# Reading an antibody interface on a bacterial carrier domain

The surface covered by the binder was mostly helical: a hydrophobic patch bordered by charged side chains and loops. It belonged to the target, a bacterial carrier domain-containing protein. The binder was an antibody Fv, with heavy (HC) and light (LC) chains each numbered sequentially. All structures and binding effects here were computed, not measured.

Target: MTEVSNWLLSWFEQRGPVPGTTLEEKLQINYFESGLIDSMGVIELIAGVEDHFDIRFTERHFQERRFSFIGGLSEIIIQILQGEEGTNGVE

Starting binder: VH: EVKLVESGGGLVKLGGSLKLSCAASGFTSRYDAISWVRQTPEKRLELVAAISLLLGLTYYPDTVKGLFTISRDNAKNTLYLQMSRLKSEDTALYYCTRIGVTRPRYSGMDYWGQGTSVTVSS VL: DIVLTQSTSSLSASLGDRVTITCRASQDISNYLSWYQQRPDGTVKLLIYYASNLQSGVPSRFSGSGSGTDYSLTITNLEQEDIATYFCQQRYSDEDWTFGGGTKLEIK

In silico complex, binder last:
């Protein structure tokens, strides 16, 4: 479990109960289709993530199906943070 | 500066349709949304539609879902509320508002227009 | 649905007074509550967000407090311009955005 996944779960739990009994179950939730947040909640989520992690999603990120899953969103955030550092060189 | 100016209100018969306009300018955040909030004759406030700037996602409460439609024109400075099959309970003062996302992660209606009046009569 | 109850619909007070307006939620809303002022001419302003944060440009005599299900708006040193109706509003879950019924403040 990453710091990103924990932050995302906390964000959702602050707004209401997140279904599931295990972490893996919660990470597999499609938060939009399941109704965990509505259309305006998605904007709040994006604003919260971009502010907290100091990142910017691109249009391509919004179009990825995994963007709507708690676990998939965590993966996208991690990939942006790793790409922005540019220090993962090959020796 | 944020400016919100509503228009298009008036008298309309039961079962009729009406299209409200909101001239909306001056917002600078990708997280902004624009909404329609109505105030009934009993002074109750109700959000009836919202649309986000970033993704164009819409929101409707169940009371008007399928009856009201929020949209943006191609010029992107005017929003519309198309109301259909109007009922007496749709009689209200309709405000256009900006929904701003504040930090940390809270949404608020921080700018309101003056309102446009809709009366539904038989 | 989350219901917000403002048990006092009308309140009278004198200039300079301290008044408290209450808002009770039907369930815990974790401070996702705002306060709005509607003046007699119909103009509406956001006063308080996230239960206790003062909106920019709002006088410091306004303050918000509370948690869980019970929230309050306090106005100190009441001024003539504070004649208005005050609404609470919640945005906690994916349910409807809902407003309280309002509390009309009049000055004697």
């Amino acid at each position: 479990m990453t710091e990103v996944s924990n932050w995302l779960l906390s964000w959702f739990e602050q707004r209401g109960p997140v279904p599931g009994t295990t972490l893996e179950e919660k990470l597999q939730i499609n938060y939009f289709e399941s109704g965990l947040i509505d259309s305006m909640g998605v904007i709040e989520l994006i604003a919260g993530v971009e502010d907290h992690f100091d990142i910017r999603f691109t249009e391509r990120h919004f179009q990825e199906r995994r963007f709507s899953f708690i676990g998939g969103l965590s993966e996208i955030i991690i990939q942006i943070l790793q790409g922005e550092e540019g220090t993962n060189g090959v020796e | 500066e944020v400016k919100l100016v509503e228009s298009g209100g008036g008298l309309v018969k039961l079962g009729g349709s009406l299209k409200l306009s909101c001239a909306a300018s001056g917002f600078t955040s990708r997280y902004d949304a624009i909404s329609w909030v109505r105030q009934t004759p009993e002074k109750r406030l109700e959000l009836v539609a919202a649309i986000s700037l970033l993704l164009g996602l819409t929101y409707y409460p169940d009371t008007v879902k399928g009856l009201f439609t929020i949209s943006r024109d191609n010029a992107k400075n005017t929003l519309y509320l198309q109301m259909s099959r109007l009922k007496s309970e749709d009689t209200a003062l309709y405000y256009c508002t900006r929904i701003g996302v504040t930090r940390p992660r809270y949404s608020g209606m921080d700018y309101w227009g003056q309102g446009t009046s809709v009366t539904v009569s038989s | 649905d989350i219901v917000l109850t403002q048990s006092t619909s009308s309140l009278s007070a004198s200039l300079g007074d301290r008044v408290t307006i209450t808002c009770r939620a039907s369930q815990d809303i974790s401070n996702y509550l705002s306060w709005y002022q509607q003046r007699p001419d119909g103009t509406v302003k956001l006063l308080i967000y996230y239960a206790s944060n003062l909106q920019s440009g709002v006088p410091s005599r306004f303050s918000g407090s509370g948690s869980g299900t019970d929230y309050s708006l306090t106005i100190t040193n009441l001024e003539q311009e504070d004649i208005a109706t005050y609404f609470c509003q919640q945005r906690y879950s994916d349910e409807d955005w809902t407003f309280g019924g309002g509390t009309k403040l009049e000055i004697k």

Binder residues are marked HC or LC, and unmarked residues are the target's. Each mutant was compared with the parent, the best design up to that point.

## 1. HC L54G

HC L54, in CDR-H2, packed against I46 and F62. Glycine here was predicted to weaken binding greatly, and the mutation was dropped. No reliable pose emerged, probably because removing the side chain left this hydrophobic patch uncovered.

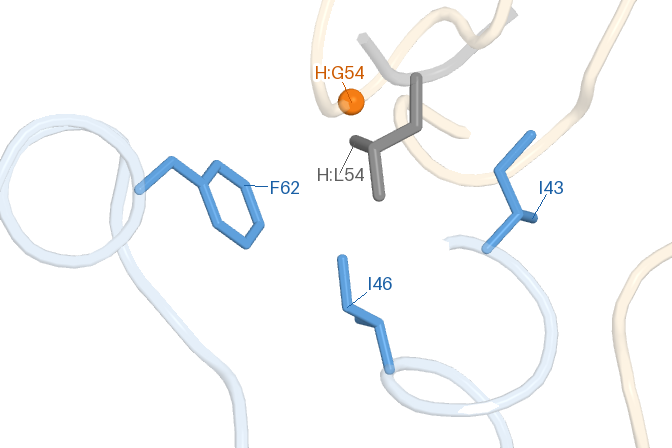
HC L54G near I43, I46 and F62, with the old side chain gray, the new orange and target residues blue. The close-ups each come from a single predicted structure, whose polar contacts are dashed; only those that persist from model to model count as bonds in the text.

## 2. LC E95T

LC E95, in CDR-L3, had no consistent target contact. The threonine mutant came out about level in the prediction, so the parent stayed. Threonine only grazed D38, suggesting that little depended on this side chain.

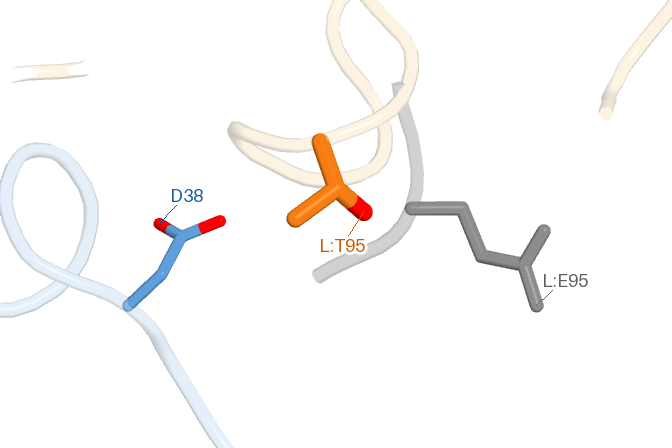
LC E95T beside D38.

## 3. HC L55F

HC L55, in CDR-H2, lay against I43, I46 and F62. Phenylalanine was computed to be unfavorable and was not kept. It retained I46 and F62 but lost I43, perhaps because a flat ring fitted the patch less well than branched leucine.

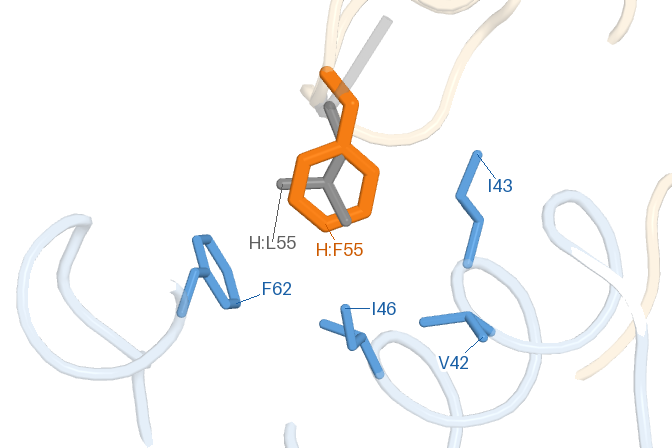
HC L55F with V42, I43, I46 and F62.

## 4. LC S93I

LC S93, in CDR-L3, made no lasting contact with the target. Isoleucine was predicted to strengthen binding, and this mutant became the parent. The new side chain merely brushed R15, too little to explain the gain, so an effect on loop shape was possible.

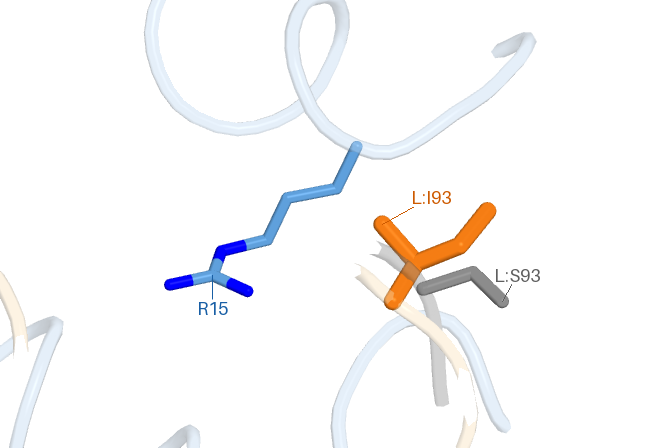
LC S93I beside R15.

## 5. HC Y31W

HC Y31, in CDR-H1, packed on A47 and E50 and hydrogen-bonded to E50. The tryptophan mutant fell far behind in the prediction and was discarded. Its pose was uncertain; the larger ring, lacking tyrosine's hydroxyl, may have been unable to fit and bond in the same way.

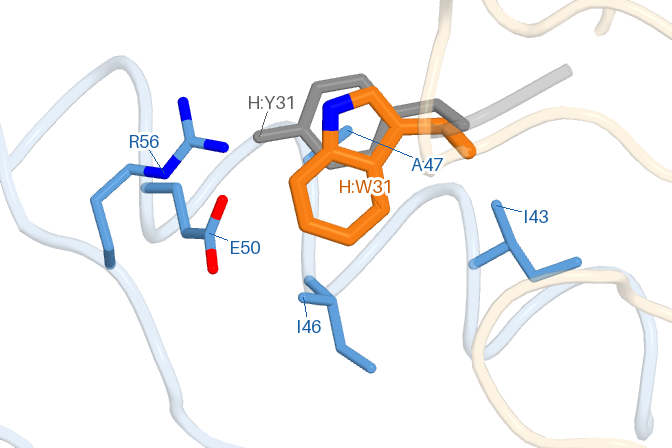
HC Y31W with I43, I46, A47, E50 and R56.

## 6. LC I93N

LC I93 lightly touched R15. With asparagine, the mutant was expected to be a weaker binder, so isoleucine stayed. Asparagine grazed D38, while HC L57 lost V42, HC T58 lost its backbone hydrogen bond to S39, and HC Y106 lost M40. These distant losses suggested a shift in how the Fv sat.

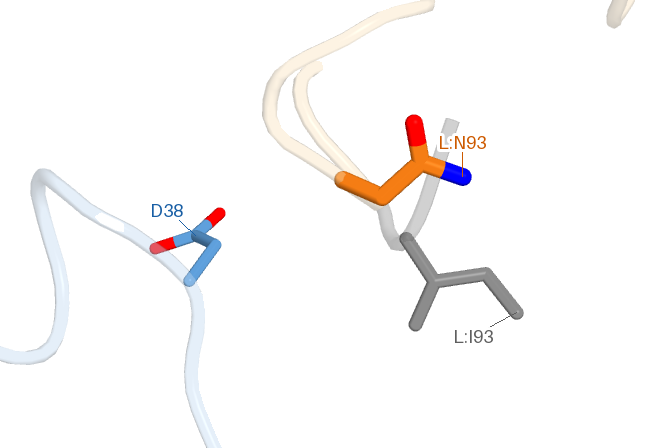
LC I93N near D38, with the old binder laid onto the new pose.

## 7. LC I93A

Alanine next replaced LC I93 and its light touch on R15. The mutation was computed to be unfavorable and was set aside. Alanine made no regular contact, and HC Y106 lost M40, I43 and its backbone bond to E44. Since isoleucine beat serine, asparagine and alanine, its nonpolar bulk may have steadied the interface indirectly.

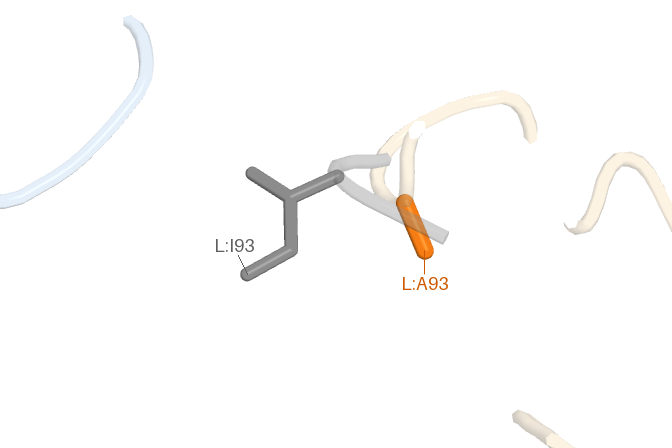
LC I93A, with the old binder laid onto the new pose and no target residue close enough to draw.

## 8. HC Y59H

HC Y59, in CDR-H2, skimmed D38 and M40. The histidine mutant came out ahead in the prediction and became the parent. Histidine only brushed D38, and packing was lost between HC Y31 and E50, HC L55 and I43, and LC W97 and M40. The contacts did not explain the gain, though a smaller polar ring might suit an acidic neighbor.

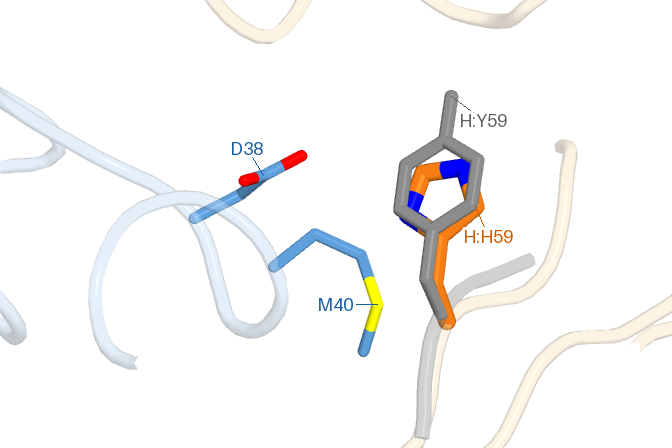
HC Y59H with D38 and M40.

## 9. HC S52G

HC S52, in CDR-H2, rested against I43. The glycine mutant was expected to be a much weaker binder and was dropped. Glycine made no stable contact, HC L57 and HC Y106 both left I43, and HC Y106 lost its backbone bond to E44. HC A33 and LC W97 gained M40, and LC W97 bonded to D38, but apparently this could not offset the looser packing around I43.

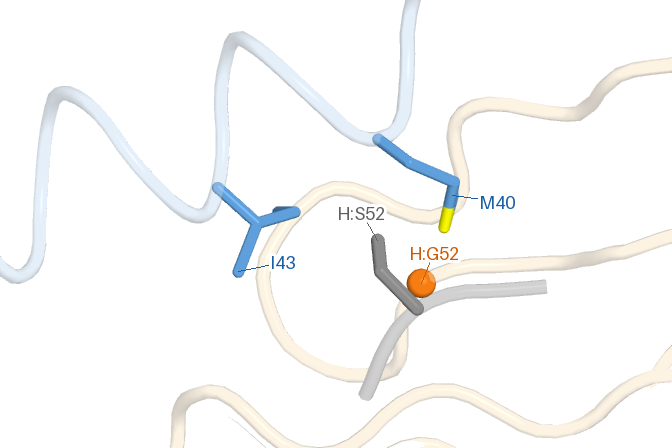
HC S52G with M40 and I43.

## 10. HC L57D

HC L57, in CDR-H2, covered S39, V42 and I43. Aspartate was computed to be strongly unfavorable, and leucine remained. The new residue held no contact, HC T58 lost its bond to S39, and HC Y106 lost I43, although HC R30 and HC L55 gained contacts. A carboxylate is costly to strip of water and was probably a poor partner for this largely nonpolar surface.

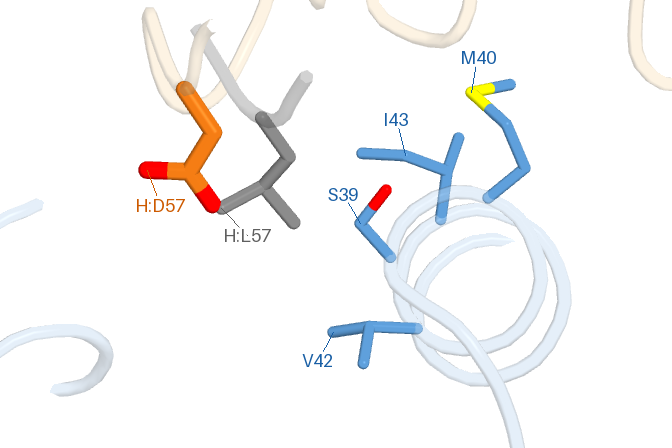
HC L57D with S39, M40, V42 and I43.

## 11. HC Y31N

In this parent, HC Y31 packed on I43 and A47 and hydrogen-bonded to E50. Asparagine was predicted to weaken binding sharply and was not kept. No dependable pose was found. Although asparagine can donate hydrogen bonds, it was probably too short to replace both the ring and its hydroxyl.

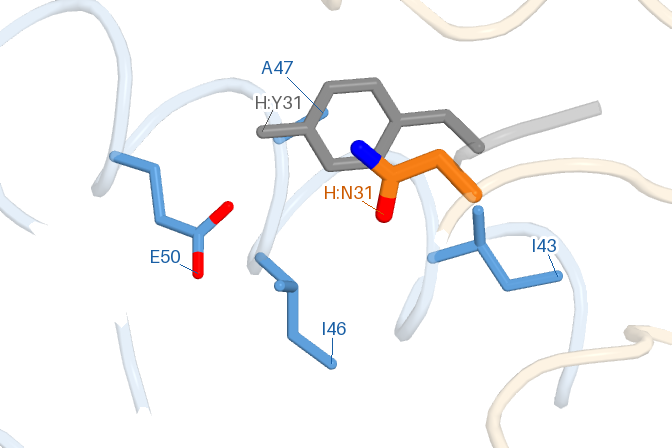
HC Y31N with I43, I46, A47 and E50.

## 12. HC Y106T

HC Y106, in CDR-H3, lay across M40, I43 and E44, with a backbone hydrogen bond to E44. The prediction put the threonine mutant far behind, so the parent stood. Threonine barely reached E44, and HC L57 lost I43. Gains elsewhere, including HC V101 against E44, seemingly could not replace the broad aromatic ring.

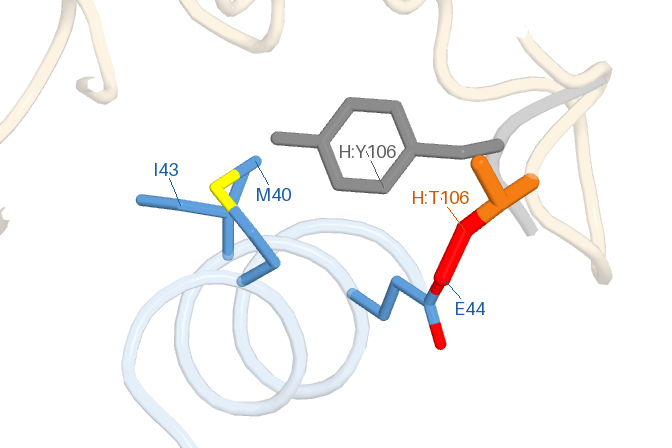
HC Y106T with M40, I43 and E44.

## 13. HC R30K

HC R30, in CDR-H1, formed a salt bridge with E50 and packed on R56 despite their like charges. Lysine was computed to be highly unfavorable and was discarded. It kept the salt bridge and remained near R56 but no longer packed on it. Arginine's flat guanidinium can stack on another arginine, whereas lysine may have kept the repulsion without that benefit.

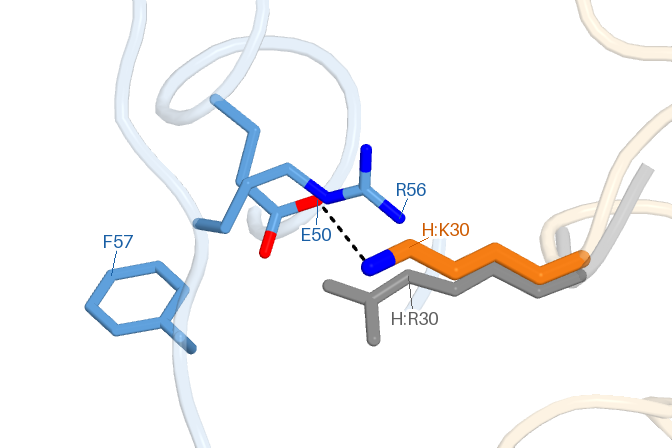
HC R30K with E50, R56 and F57.

## 14. LC R91E

LC R91, in CDR-L3, formed salt bridges with D38 and E44 while lying near the positive R15. A much weaker binder was expected with glutamate, so arginine stayed. Glutamate made no persistent contact, and LC D94 came away from D38. Reversing the charge likely turned attraction to the acidic pair into repulsion.

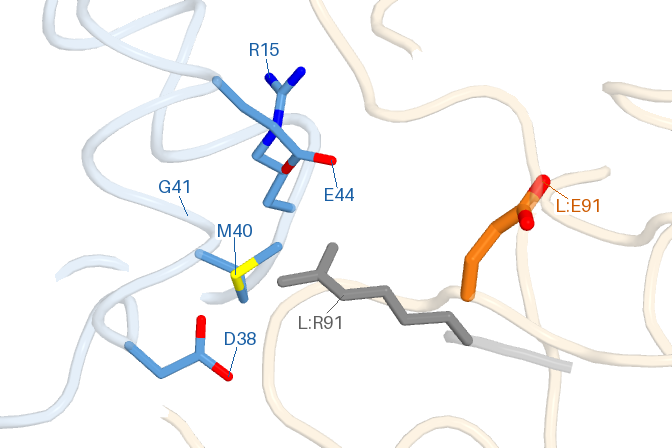
LC R91E with R15, D38, M40, G41 and E44.

## 15. HC R30Y

Tyrosine replaced HC R30, which bridged to E50 and lay against R56. This was predicted to weaken binding and was not carried forward. Tyrosine packed on R56 and hydrogen-bonded to both residues, but the salt bridge was gone and HC L57 lost I43. Its penalty was smaller than lysine's, suggesting that a flat group mattered and that arginine did best by adding charge.

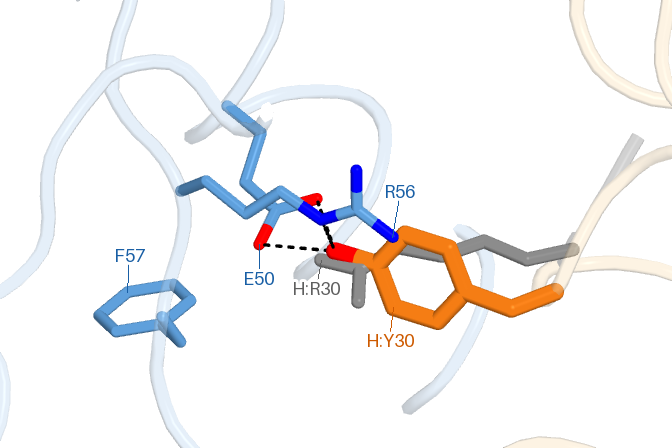
HC R30Y with E50, R56 and F57.

## 16. HC P104Q

HC P104, in CDR-H3, made glancing contact with E44 and G48. Glutamine was computed to be favorable, and the mutant became the parent. It packed on A47, G48 and D51, while HC R103 lost its packing and salt bridge with D51. The longer side chain probably filled space that the small A47 and G48 left open, though removing proline may also have freed the loop.

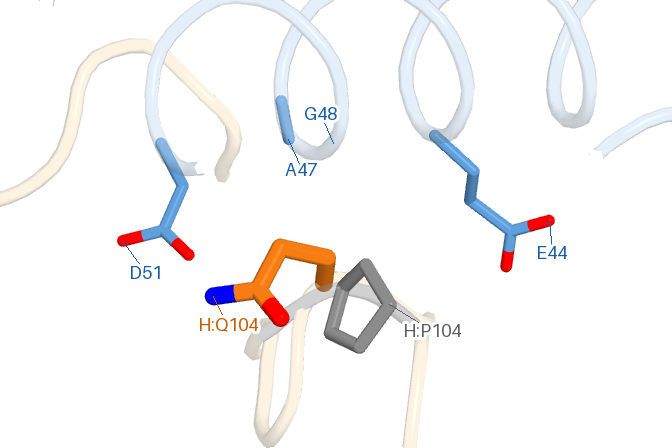
HC P104Q with E44, A47, G48 and D51.

## 17. HC Y31I

HC Y31 now packed on I43, A47 and E50, still hydrogen-bonding to E50. The isoleucine mutant came out far behind in the prediction and was dropped. It kept I43 and A47 but lost E50 entirely. Together with tryptophan and asparagine, this suggested that the site needed tyrosine's particular combination of ring size and hydroxyl reach.

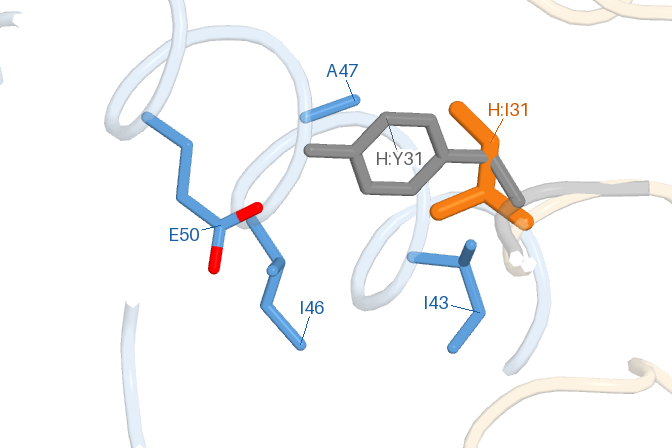
HC Y31I with I43, I46, A47 and E50.

## What the predictions favored

The best design was mutant 16, carrying LC S93I, HC Y59H and HC P104Q. It was expected to be a much stronger binder than the start, and its interface was modelled with confidence.

Final binder: VH: EVKLVESGGGLVKLGGSLKLSCAASGFTSRYDAISWVRQTPEKRLELVAAISLLLGLTHYPDTVKGLFTISRDNAKNTLYLQMSRLKSEDTALYYCTRIGVTRQRYSGMDYWGQGTSVTVSS VL: DIVLTQSTSSLSASLGDRVTITCRASQDISNYLSWYQQRPDGTVKLLIYYASNLQSGVPSRFSGSGSGTDYSLTITNLEQEDIATYFCQQRYIDEDWTFGGGTKLEIK

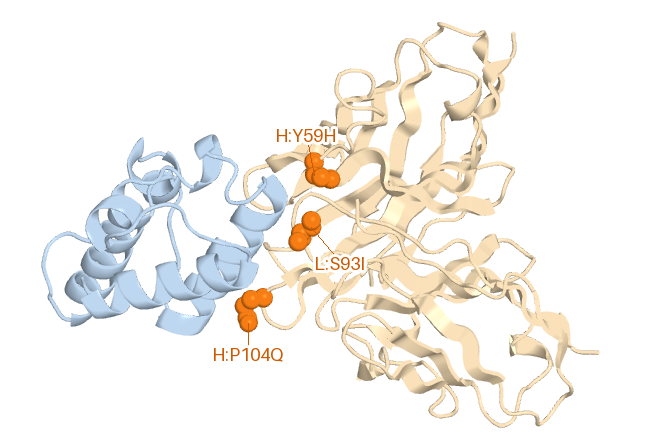
The final complex, with the target pale blue, the binder pale orange and side chains that differ from the start as orange spheres.

The predictions favored close cover of the hydrophobic patch formed by M40, V42, I43, I46 and F62. This came from leucines at HC 54, 55 and 57, serine at HC 52 and tyrosine at HC 106. At the charged rim, they favored HC Y31 bonding to E50, HC R30 pairing with E50 while packing on R56, and LC R91 bridging D38 and E44.

Gains came at positions that had touched the target weakly or not at all: bulky nonpolar isoleucine at LC 93, glutamine over A47, G48 and D51 at HC 104, and histidine at HC 59, which hydrogen-bonded to D38 in the final model.

The predictions argued against shrinking side chains on the hydrophobic patch, or placing acids there or opposite D38 and E44. They also disfavored the seemingly conservative swaps HC L55F, HC Y31W and HC R30K, which suggested that this target was sensitive to side-chain shape as well as chemical class.